Nanobody side chains at the surface of holo-[acyl-carrier-protein] synthase

Target, holo-[acyl-carrier-protein] synthase from an unclassified Candidatus Omnitrophota bacterium: MKILQGIDLVKISRMEAAIKRGGKRFLERVFSKAERKYCSGKRMMFEHYAARFAAKEALIKATGIRLKKGQRLAEIEVRHEKTGKPFLSLTTAMRRAARLDARDRVELSIAHEREYAIANVVIVKPR

Starting nanobody: EVQLVESGGGVVQPGGSLRLSCVASRITSTLLVMAWYRQTPGNQRDWLATIMIFGNTYYADSVKGRFTVSRDNAKNTVYLQMNSLRPEDTALYYCRDDLHEYWGQGTLVTVSS

The predicted pose of the binder on its target:
């Protein structure tokens, strides 16, 4: 059994500034359509954007992938179960790039508070 | 985590040009959004330019048309080309991983006769 971990901390005000400077083009490259719909419907939208960015970075840290030209962070999507529990959904291409197969378990935890959003990713790879 | 090192600062006459470099090492993030700032003594750091890993660029009005930011992702390096320099451009110049709290040490630019 092999365990991989990644954690990322994002200051919410910096995410707000990046979104305001980069606009639609930034949002579409970093966040999926579903993520943008979810976050933009929230009163505290930049907390939610920051948390999703932190989750994507945490996955990248855990897996060691490096983004290449043509790849988008939107291909690493934060979704929610009926219970409200967040989880990561990756495109087939991104799963392959991250070297994640069907037996691997990817667990996500997110928190955010006034100034910061934090995400932790734990990956369990059966031998 | 990431270590950022600026270089290329120096003394130049008004109207001159300089090219600053920012080399990133110990990389543990995507470096998705990189930015240049400058600071004069006793003042806050002013945002100048932003470059995204995808190549999109954004500029403060005070430097638009004179400064150009670029990056070489293979070398983990971001550049600031500064043209038509003025005495008021004299400052300590910093690069930053703008979504995280990582700053470089700065490189001094002095524009004087």
């Amino acid at each position: 059994m092999k365990i991989l971990q990644g954690i990322d901390l994002v200051k919410i005000s910096r995410m707000e500034a990046a979104i305001k400077r980069g606009g639609k083009r930034f949002l579409e490259r970093v966040f999926s359509k579903a993520e943008r719909k979810y976050c933009s419907g929230k009163r505290m939208m930049f907390e939610h954007y920051a948390a999703r960015f932190a989750a994507k970075e945490a996955l990248i840290k855990a897996t060691g992938i490096r983004l290449k030209k043509g790849q988008r962070l939107a291909e690493i999507e934060v979704r929610h179960e009926k219970t409200g529990k967040p989880f990561l959904s990756l495109t087939t291409a991104m799963r392959r790039a991250a070297r994640l197969d069907a037996r691997d378990r990817v667990e996500l935890s997110i928190a955010h508070e006034r100034e910061y959003a934090i995400a932790n990713v734990v990956i369990v790879k059966p031998r | 985590e990431v270590q950022l090192v600026e270089s290329g600062g120096g003394v130049v006459q008004p109207g001159g040009s300089l090219r600053l470099s920012c080399v990133a090492s110990r990389i543990t993030s995507t470096l998705l959004v990189m930015a240049w700032y400058r600071q004069t003594p006793g003042n806050q750091r002013d945002w100048l330019a932003t470059i995204m890993i995808f190549g999109n660029t954004y500029y403060a009005d005070s430097v638009k048309g004179r400064f150009t930011v670029s990056r070489d992702n293979a070398k983990n390096t971001v550049y600031l080309q500064m043209n038509s320099l003025r005495p008021e451009d004299t400052a300590l110049y910093y690069c930053r991983d703008d979504l995280h709290e990582y700053w470089g040490q700065g490189t001094l630019v002095t524009v004087s006769s």

The site on the target is largely helical and rich in arginine, including R14, R21, R25 and R29. Among these lie the nonpolar M15, A18, F26, F53 and L73 and the acidic E57, bordered by a strand from D8 to K11. Residues are numbered sequentially along each chain, without an antibody numbering scheme. All structures and outcomes here come from computation, and no affinity has been measured.

Problem: The starting nanobody is the running best. What does L99->V in its CDR3 do?

Solution: Predicted binding is weaker. The binder's L99 rests against the target's R14, M15 and F53. Valine keeps M15 and F53 but exchanges R14 for V10, so its shorter, branched side chain may fill this space less well.

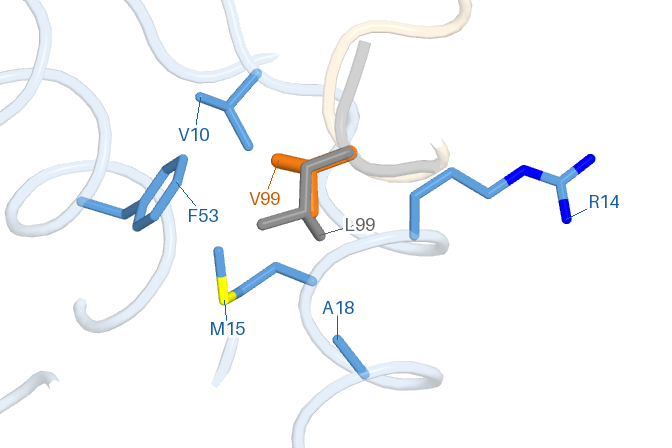
L99->V near the target's V10, R14, M15 and F53, with the old side chain gray, the new one orange and target residues blue. Throughout, dashed lines are the polar contacts of just the one model drawn; the discussion ignores those that don't recur across predictions.

Problem: How does the CDR3 pair D98->S and L99->F fare?

Solution: The design scores far below the running best. Serine cannot make D98's salt bridge to the target's R21, and phenylalanine adds bulk. The model cannot place this binder with confidence, so there are no dependable new contacts to apportion blame.

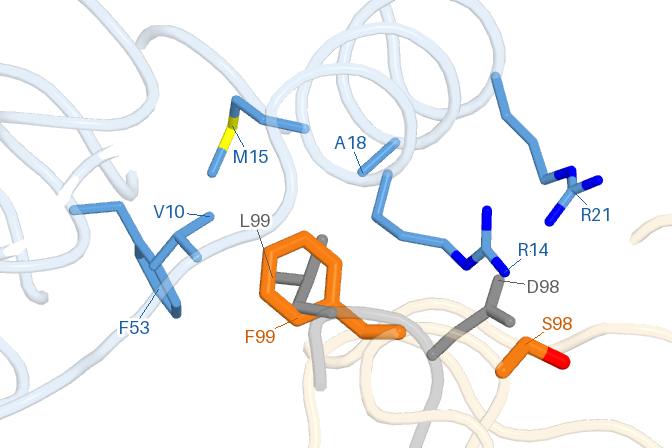
D98->S and L99->F with the target's R14, M15, R21 and F53.

Problem: What follows from S29->N in CDR1?

Solution: Computed binding is about the same, and the running best stays. Serine only grazes the target's E57, whereas asparagine lies against its K61 and hydrogen-bonds to it. The added contact brings no clear benefit, perhaps because such a bond merely replaces one with water.

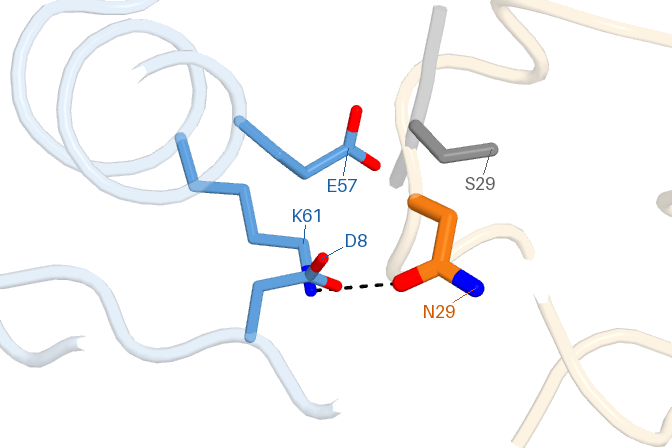
S29->N with the target's D8, E57 and K61.

Problem: What happens with T30->S in CDR1 and H100->Y in CDR3?

Solution: The design is less likely to bind, by the model. Serine preserves threonine's hydrogen bonding to the target's E57 but, lacking the methyl group, loses the packing against E57 and I60. Tyrosine still bonds to the target's D8 but gives up histidine's contact with F53. Either loss could matter.

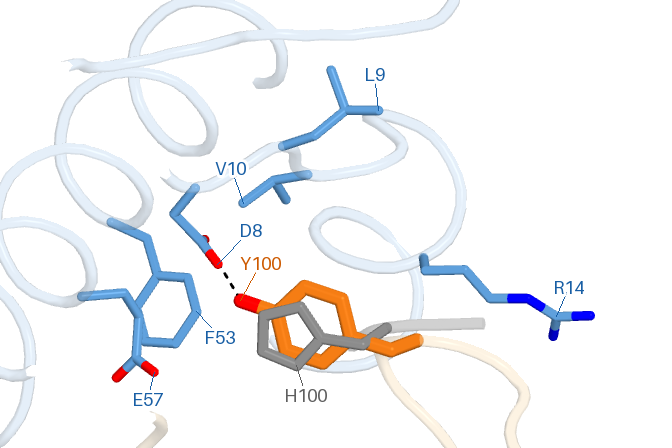
H100->Y with the target's D8, F53 and E57.

Problem: What is the effect of R96->H in CDR3?

Solution: Computed binding goes up, making this the running best. The binder's R96 presses against the target's R14, putting positive charges close together. Histidine, shorter and mostly neutral, hardly reaches R14, which probably relieves the repulsion. The binder's framework Y37 also gains a hydrogen bond to R14.

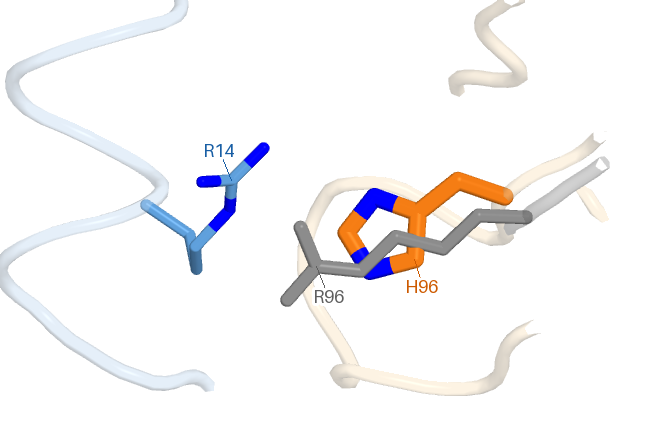
R96->H beside the target's R14.

Problem: With H96 in place, how does L99->F fare alone?

Solution: Predicted binding is much weaker. The ring adds the target's V10 and A18 to leucine's contacts, but the backbone hydrogen bond to K11 disappears and the pose shifts. The binder's T30 loses the target's I60, and its L32 loses E57 and L73. The ring seems to fit only by moving the nanobody.

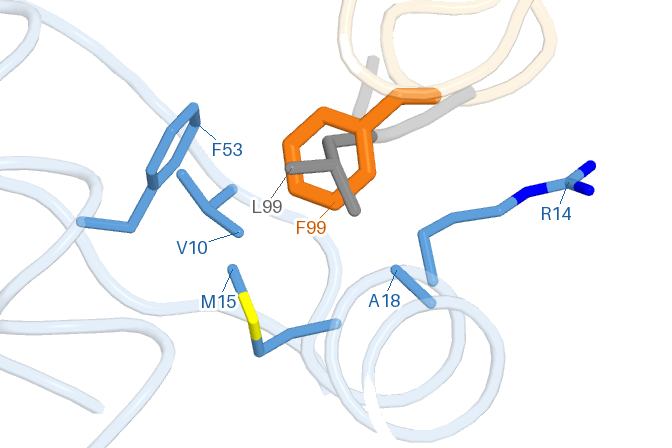
L99->F among the target's V10, R14, M15, A18 and F53.

Problem: What about L99->P?

Solution: This design scores below the running best. Proline keeps leucine's partners, including the backbone bond to the target's K11, and adds V10. Elsewhere, the binder's T30 loses its backbone bond to E57, and its Y37 and D98 lose their bonds to R14. Proline's rigidity may alter how the loop seats the binder.

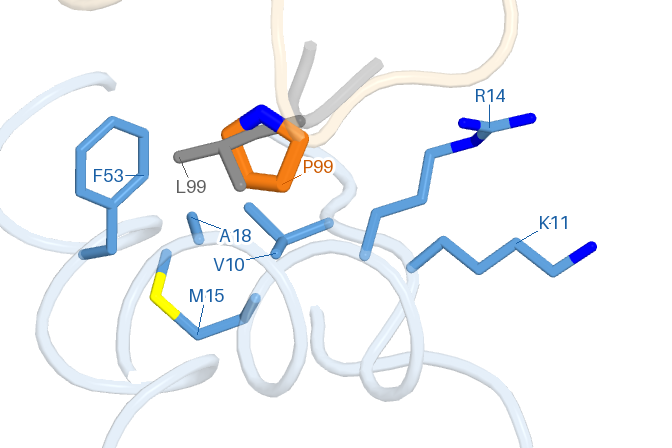
L99->P with the target's K11, R14, M15 and F53.

Problem: What comes of L32->A in CDR1 with F54->Y in CDR2?

Solution: The pair is predicted to be helpful, and both swaps enter the running best. Alanine keeps the target's F53 while releasing E57, I60 and L73. Tyrosine stays against the target's R29 and trades phenylalanine's packing on L67 and Q71 to L73 for a hydrogen bond to the L73 backbone. The binder's T50 and M52 gain contacts with R21 and A18, respectively. The smaller residue may let the binder settle while the new hydroxyl anchors it, but neither swap is tested alone.

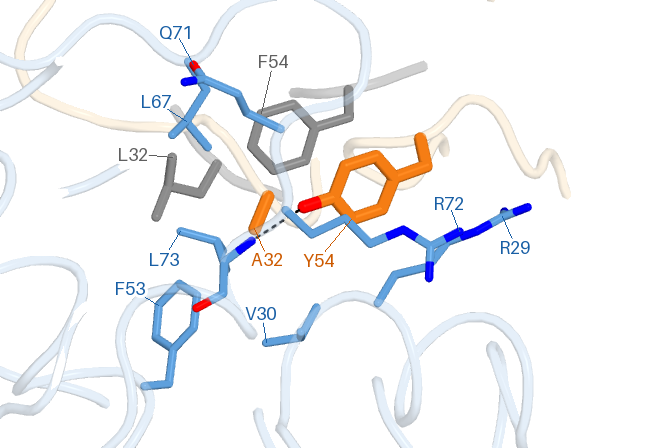
L32->A and F54->Y with the target's R29, F53, R72 and L73.

Problem: How do T30->W in CDR1 and T50->D in CDR2 compare with the running best?

Solution: Computed binding goes down sharply. Tryptophan spreads across the target's I60, I65 to L67, L73 and M94, but abandons threonine's hydrogen bonding to E57. Aspartate replaces a hydrogen bond and packing at the target's R21 with a salt bridge. Losing the E57 anchor is a plausible cause, though the swaps cannot be separated.

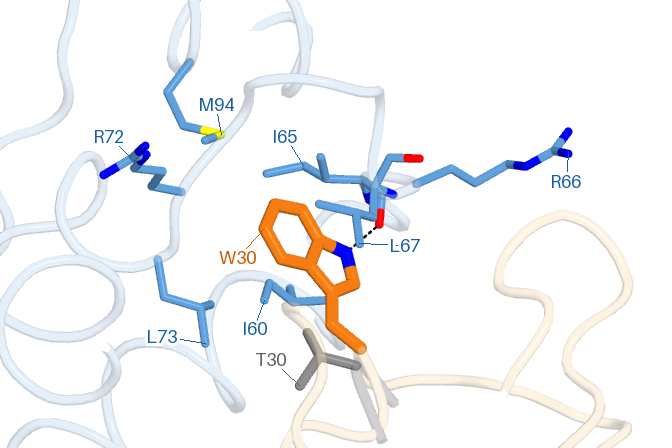
T30->W with the target's I60, I65, R66, L67 and L73.

Problem: What does Y54->R do in CDR2?

Solution: The swap is predicted to be very harmful. Arginine still lies against the target's R29, now with like charges adjacent, and tyrosine's bond to the L73 backbone is gone. The binder's L99 also loses its backbone bond to K11. A neutral ring appears to suit this positive patch better.

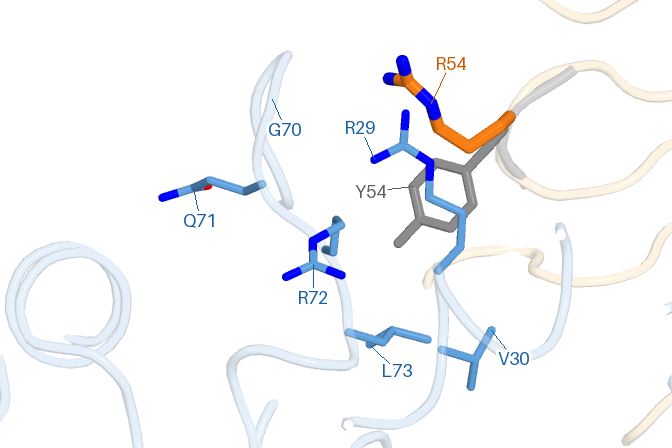
Y54->R with the target's R29, R72 and L73.

Problem: Where do Y58->D in CDR2 and L99->Y in CDR3 leave the design?

Solution: It scores far below the running best. Aspartate turns packing on the target's R21 into a salt bridge. Tyrosine at 99 keeps leucine's packing partners and adds V10, but loses the backbone bond to K11. That resemblance to phenylalanine makes the ring a suspect, without clearing the aspartate.

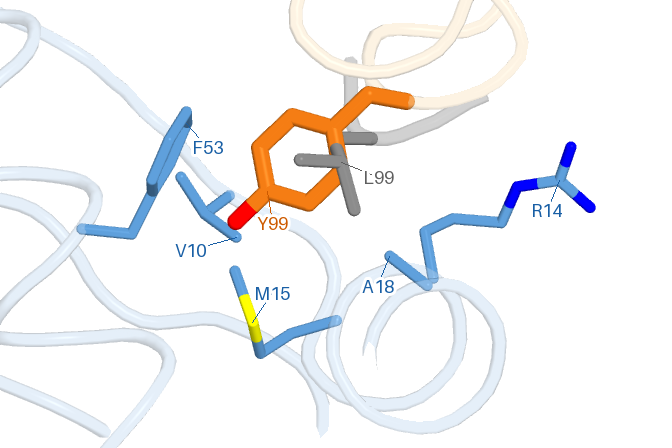
L99->Y with the target's V10, R14, M15 and F53.

Problem: What is the result of E101->Y in CDR3?

Solution: Predicted binding is weaker. Glutamate forms salt bridges with the target's K11 and R14. Tyrosine touches both but has no charge to offer them, which probably explains the decline.

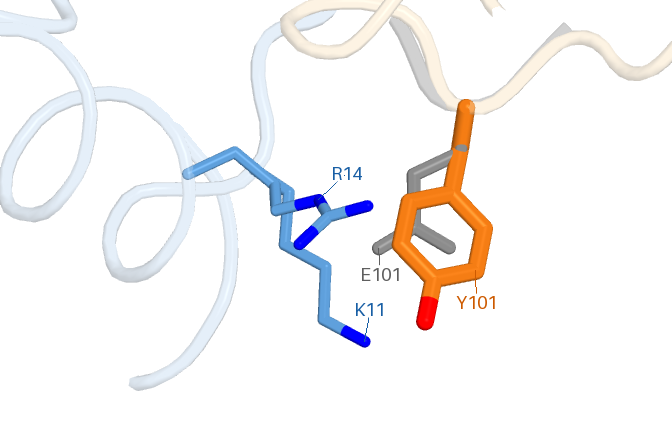
E101->Y beside the target's K11 and R14.

Problem: How does the CDR2 pair I53->F and N56->S perform?

Solution: Computed binding goes down. The new phenylalanine rests on the target's L67, which isoleucine only brushes, while serine loses asparagine's hydrogen bond and packing with R25. The binder's T50 also loses its bond to R21, and its M52 leaves A18 and R21. These losses may outweigh the ring's gain, whichever swap causes them.

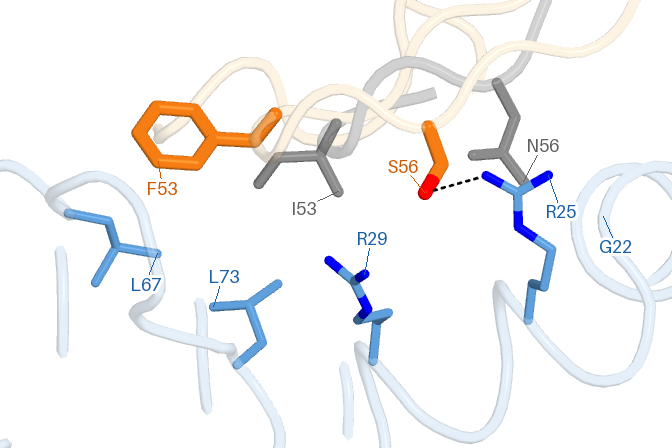
I53->F and N56->S with the target's R25, R29, L67 and L73.

Problem: What happens with V33->W in CDR1?

Solution: The design is more likely to bind, by the model, and becomes the running best. Valine touches the target's F26, whereas tryptophan lies along the helix at R14, A17, A18 and R21. The small alanines plausibly leave room for a broad ring between the arginines. The binder's I27 and T28 gain contacts around the target's I60, K61 and G64, although its Y37, W47 and T50 lose contacts with R14 or R21.

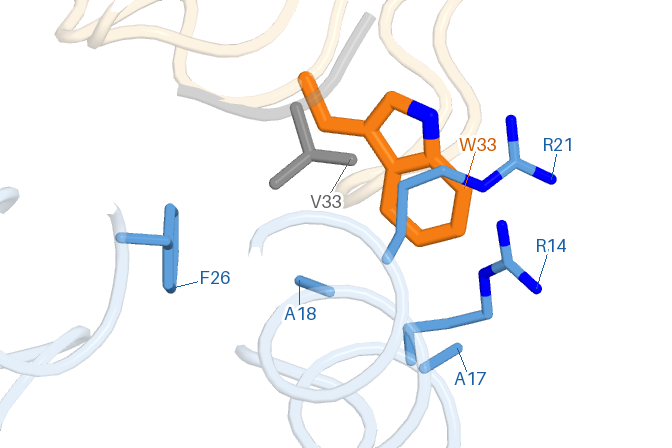
V33->W with the target's R14, A17, A18, R21 and F26.

Problem: With tryptophan carried forward, what does W33->S do?

Solution: Computed binding drops steeply, and no reliable pose emerges. Serine is too small to cover the target's helix from R14 to R21. Taken with valine and tryptophan, this suggests that the position benefits from a large nonpolar surface.

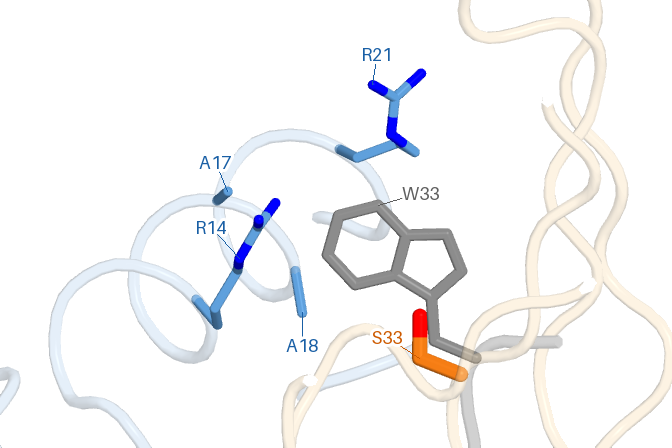
W33->S with the target's R14, A17, A18 and R21.

Problem: What is the outcome of S29->G in CDR1 with E101->T in CDR3?

Solution: The design is far less likely to bind, by the model, and its placement is uncertain. In the running best, the binder's S29 hydrogen-bonds to the target's E57 and its E101 rests on R14. Glycine removes a hydroxyl and adds flexibility, while threonine removes a negative charge. Either or both could be responsible.

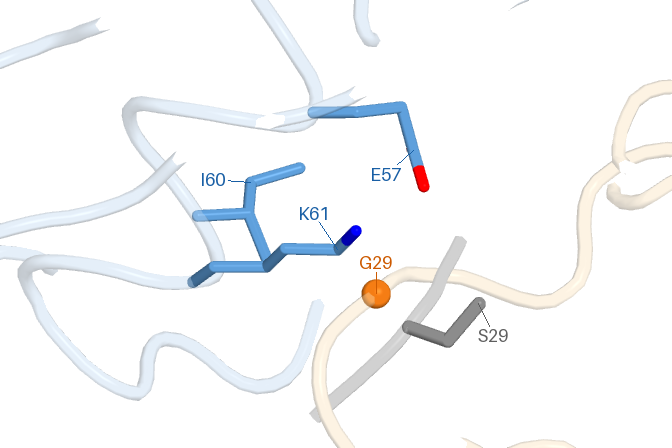
S29->G with the target's E57, I60 and K61.

Problem: How do I53->L in CDR2 and L99->V in CDR3 fare together?

Solution: Predicted binding is much weaker. Leucine at 53 keeps the target's L73 but loses F26. Valine at 99 keeps the target's F53 but exchanges M15 for V10. Both swaps are chemically mild, yet changes in length or branching can spoil a close fit.

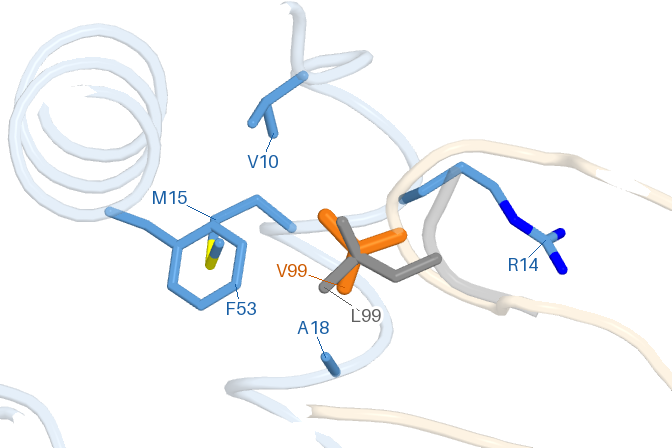
L99->V with the target's V10, M15 and F53.

Problem: What does L99->V do alone in the design carrying W33?

Solution: It scores far below the running best, so this swap can account for the previous drop without I53->L. Valine again exchanges the target's M15 for V10. The binder's W33 leaves R14 and picks up M15, F26 and F53, while its I27 and T28 lose K61 and I60. Leucine may help hold the neighboring tryptophan in place.

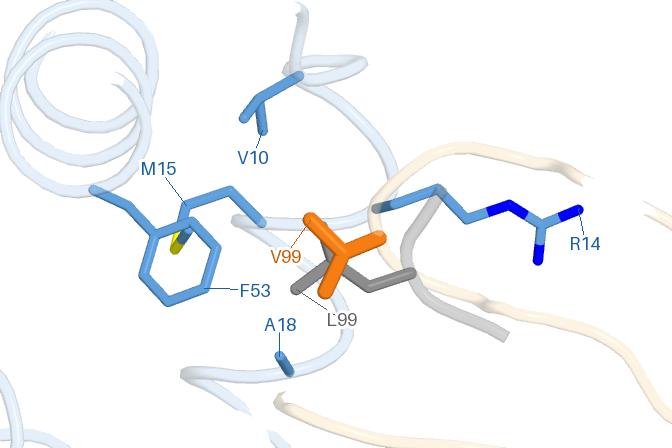
L99->V with the target's V10, R14, M15, A18 and F53.

The best design overall carries L32->A, V33->W, F54->Y and R96->H. It scores far above the starting nanobody and has a confidently predicted interface.

Final nanobody: EVQLVESGGGVVQPGGSLRLSCVASRITSTLAWMAWYRQTPGNQRDWLATIMIYGNTYYADSVKGRFTVSRDNAKNTVYLQMNSLRPEDTALYYCHDDLHEYWGQGTLVTVSS

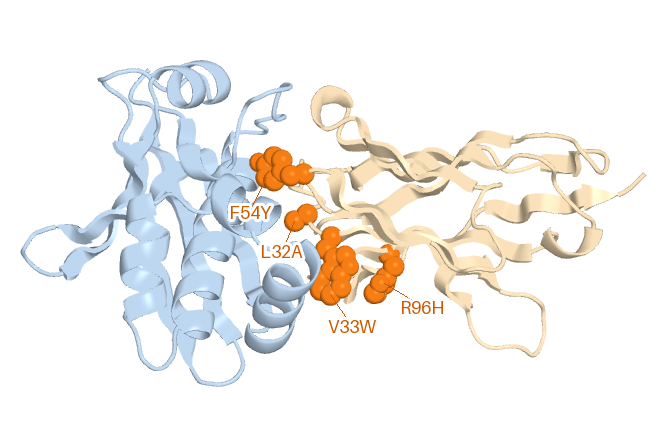
The final complex, with the target pale blue, the binder pale orange and side chains that differ from the start as orange spheres.

For this target, the predictions favor a broad aromatic side chain at binder position 33, lying along the helix from R14 to R21, and leucine at 99 against the target's M15 and F53. Valine, proline and phenylalanine at 99 all score lower, as does the design with tyrosine there. They also favor tyrosine at 54, touching the target's R29 and bonding to the L73 backbone, together with a small alanine at 32.

The favored polar contacts run from the binder's S29 and T30 to the target's E57 and from its H100 to D8, though the evidence for these comes mainly from paired swaps. The binder's M52 and I53 supply nonpolar cover around the target's F26, its Y58 lies against R21, and its acidic E101 sits beside R14.

The predictions argue against arginine at 54 or 96, where it meets the target's own arginines. Opposite charge is no guarantee, since both designs that add an aspartate facing R21 score much lower, albeit alongside another swap. Added bulk is favored where it fits, and is best avoided where it displaces the hydrogen bonds that seat the binder.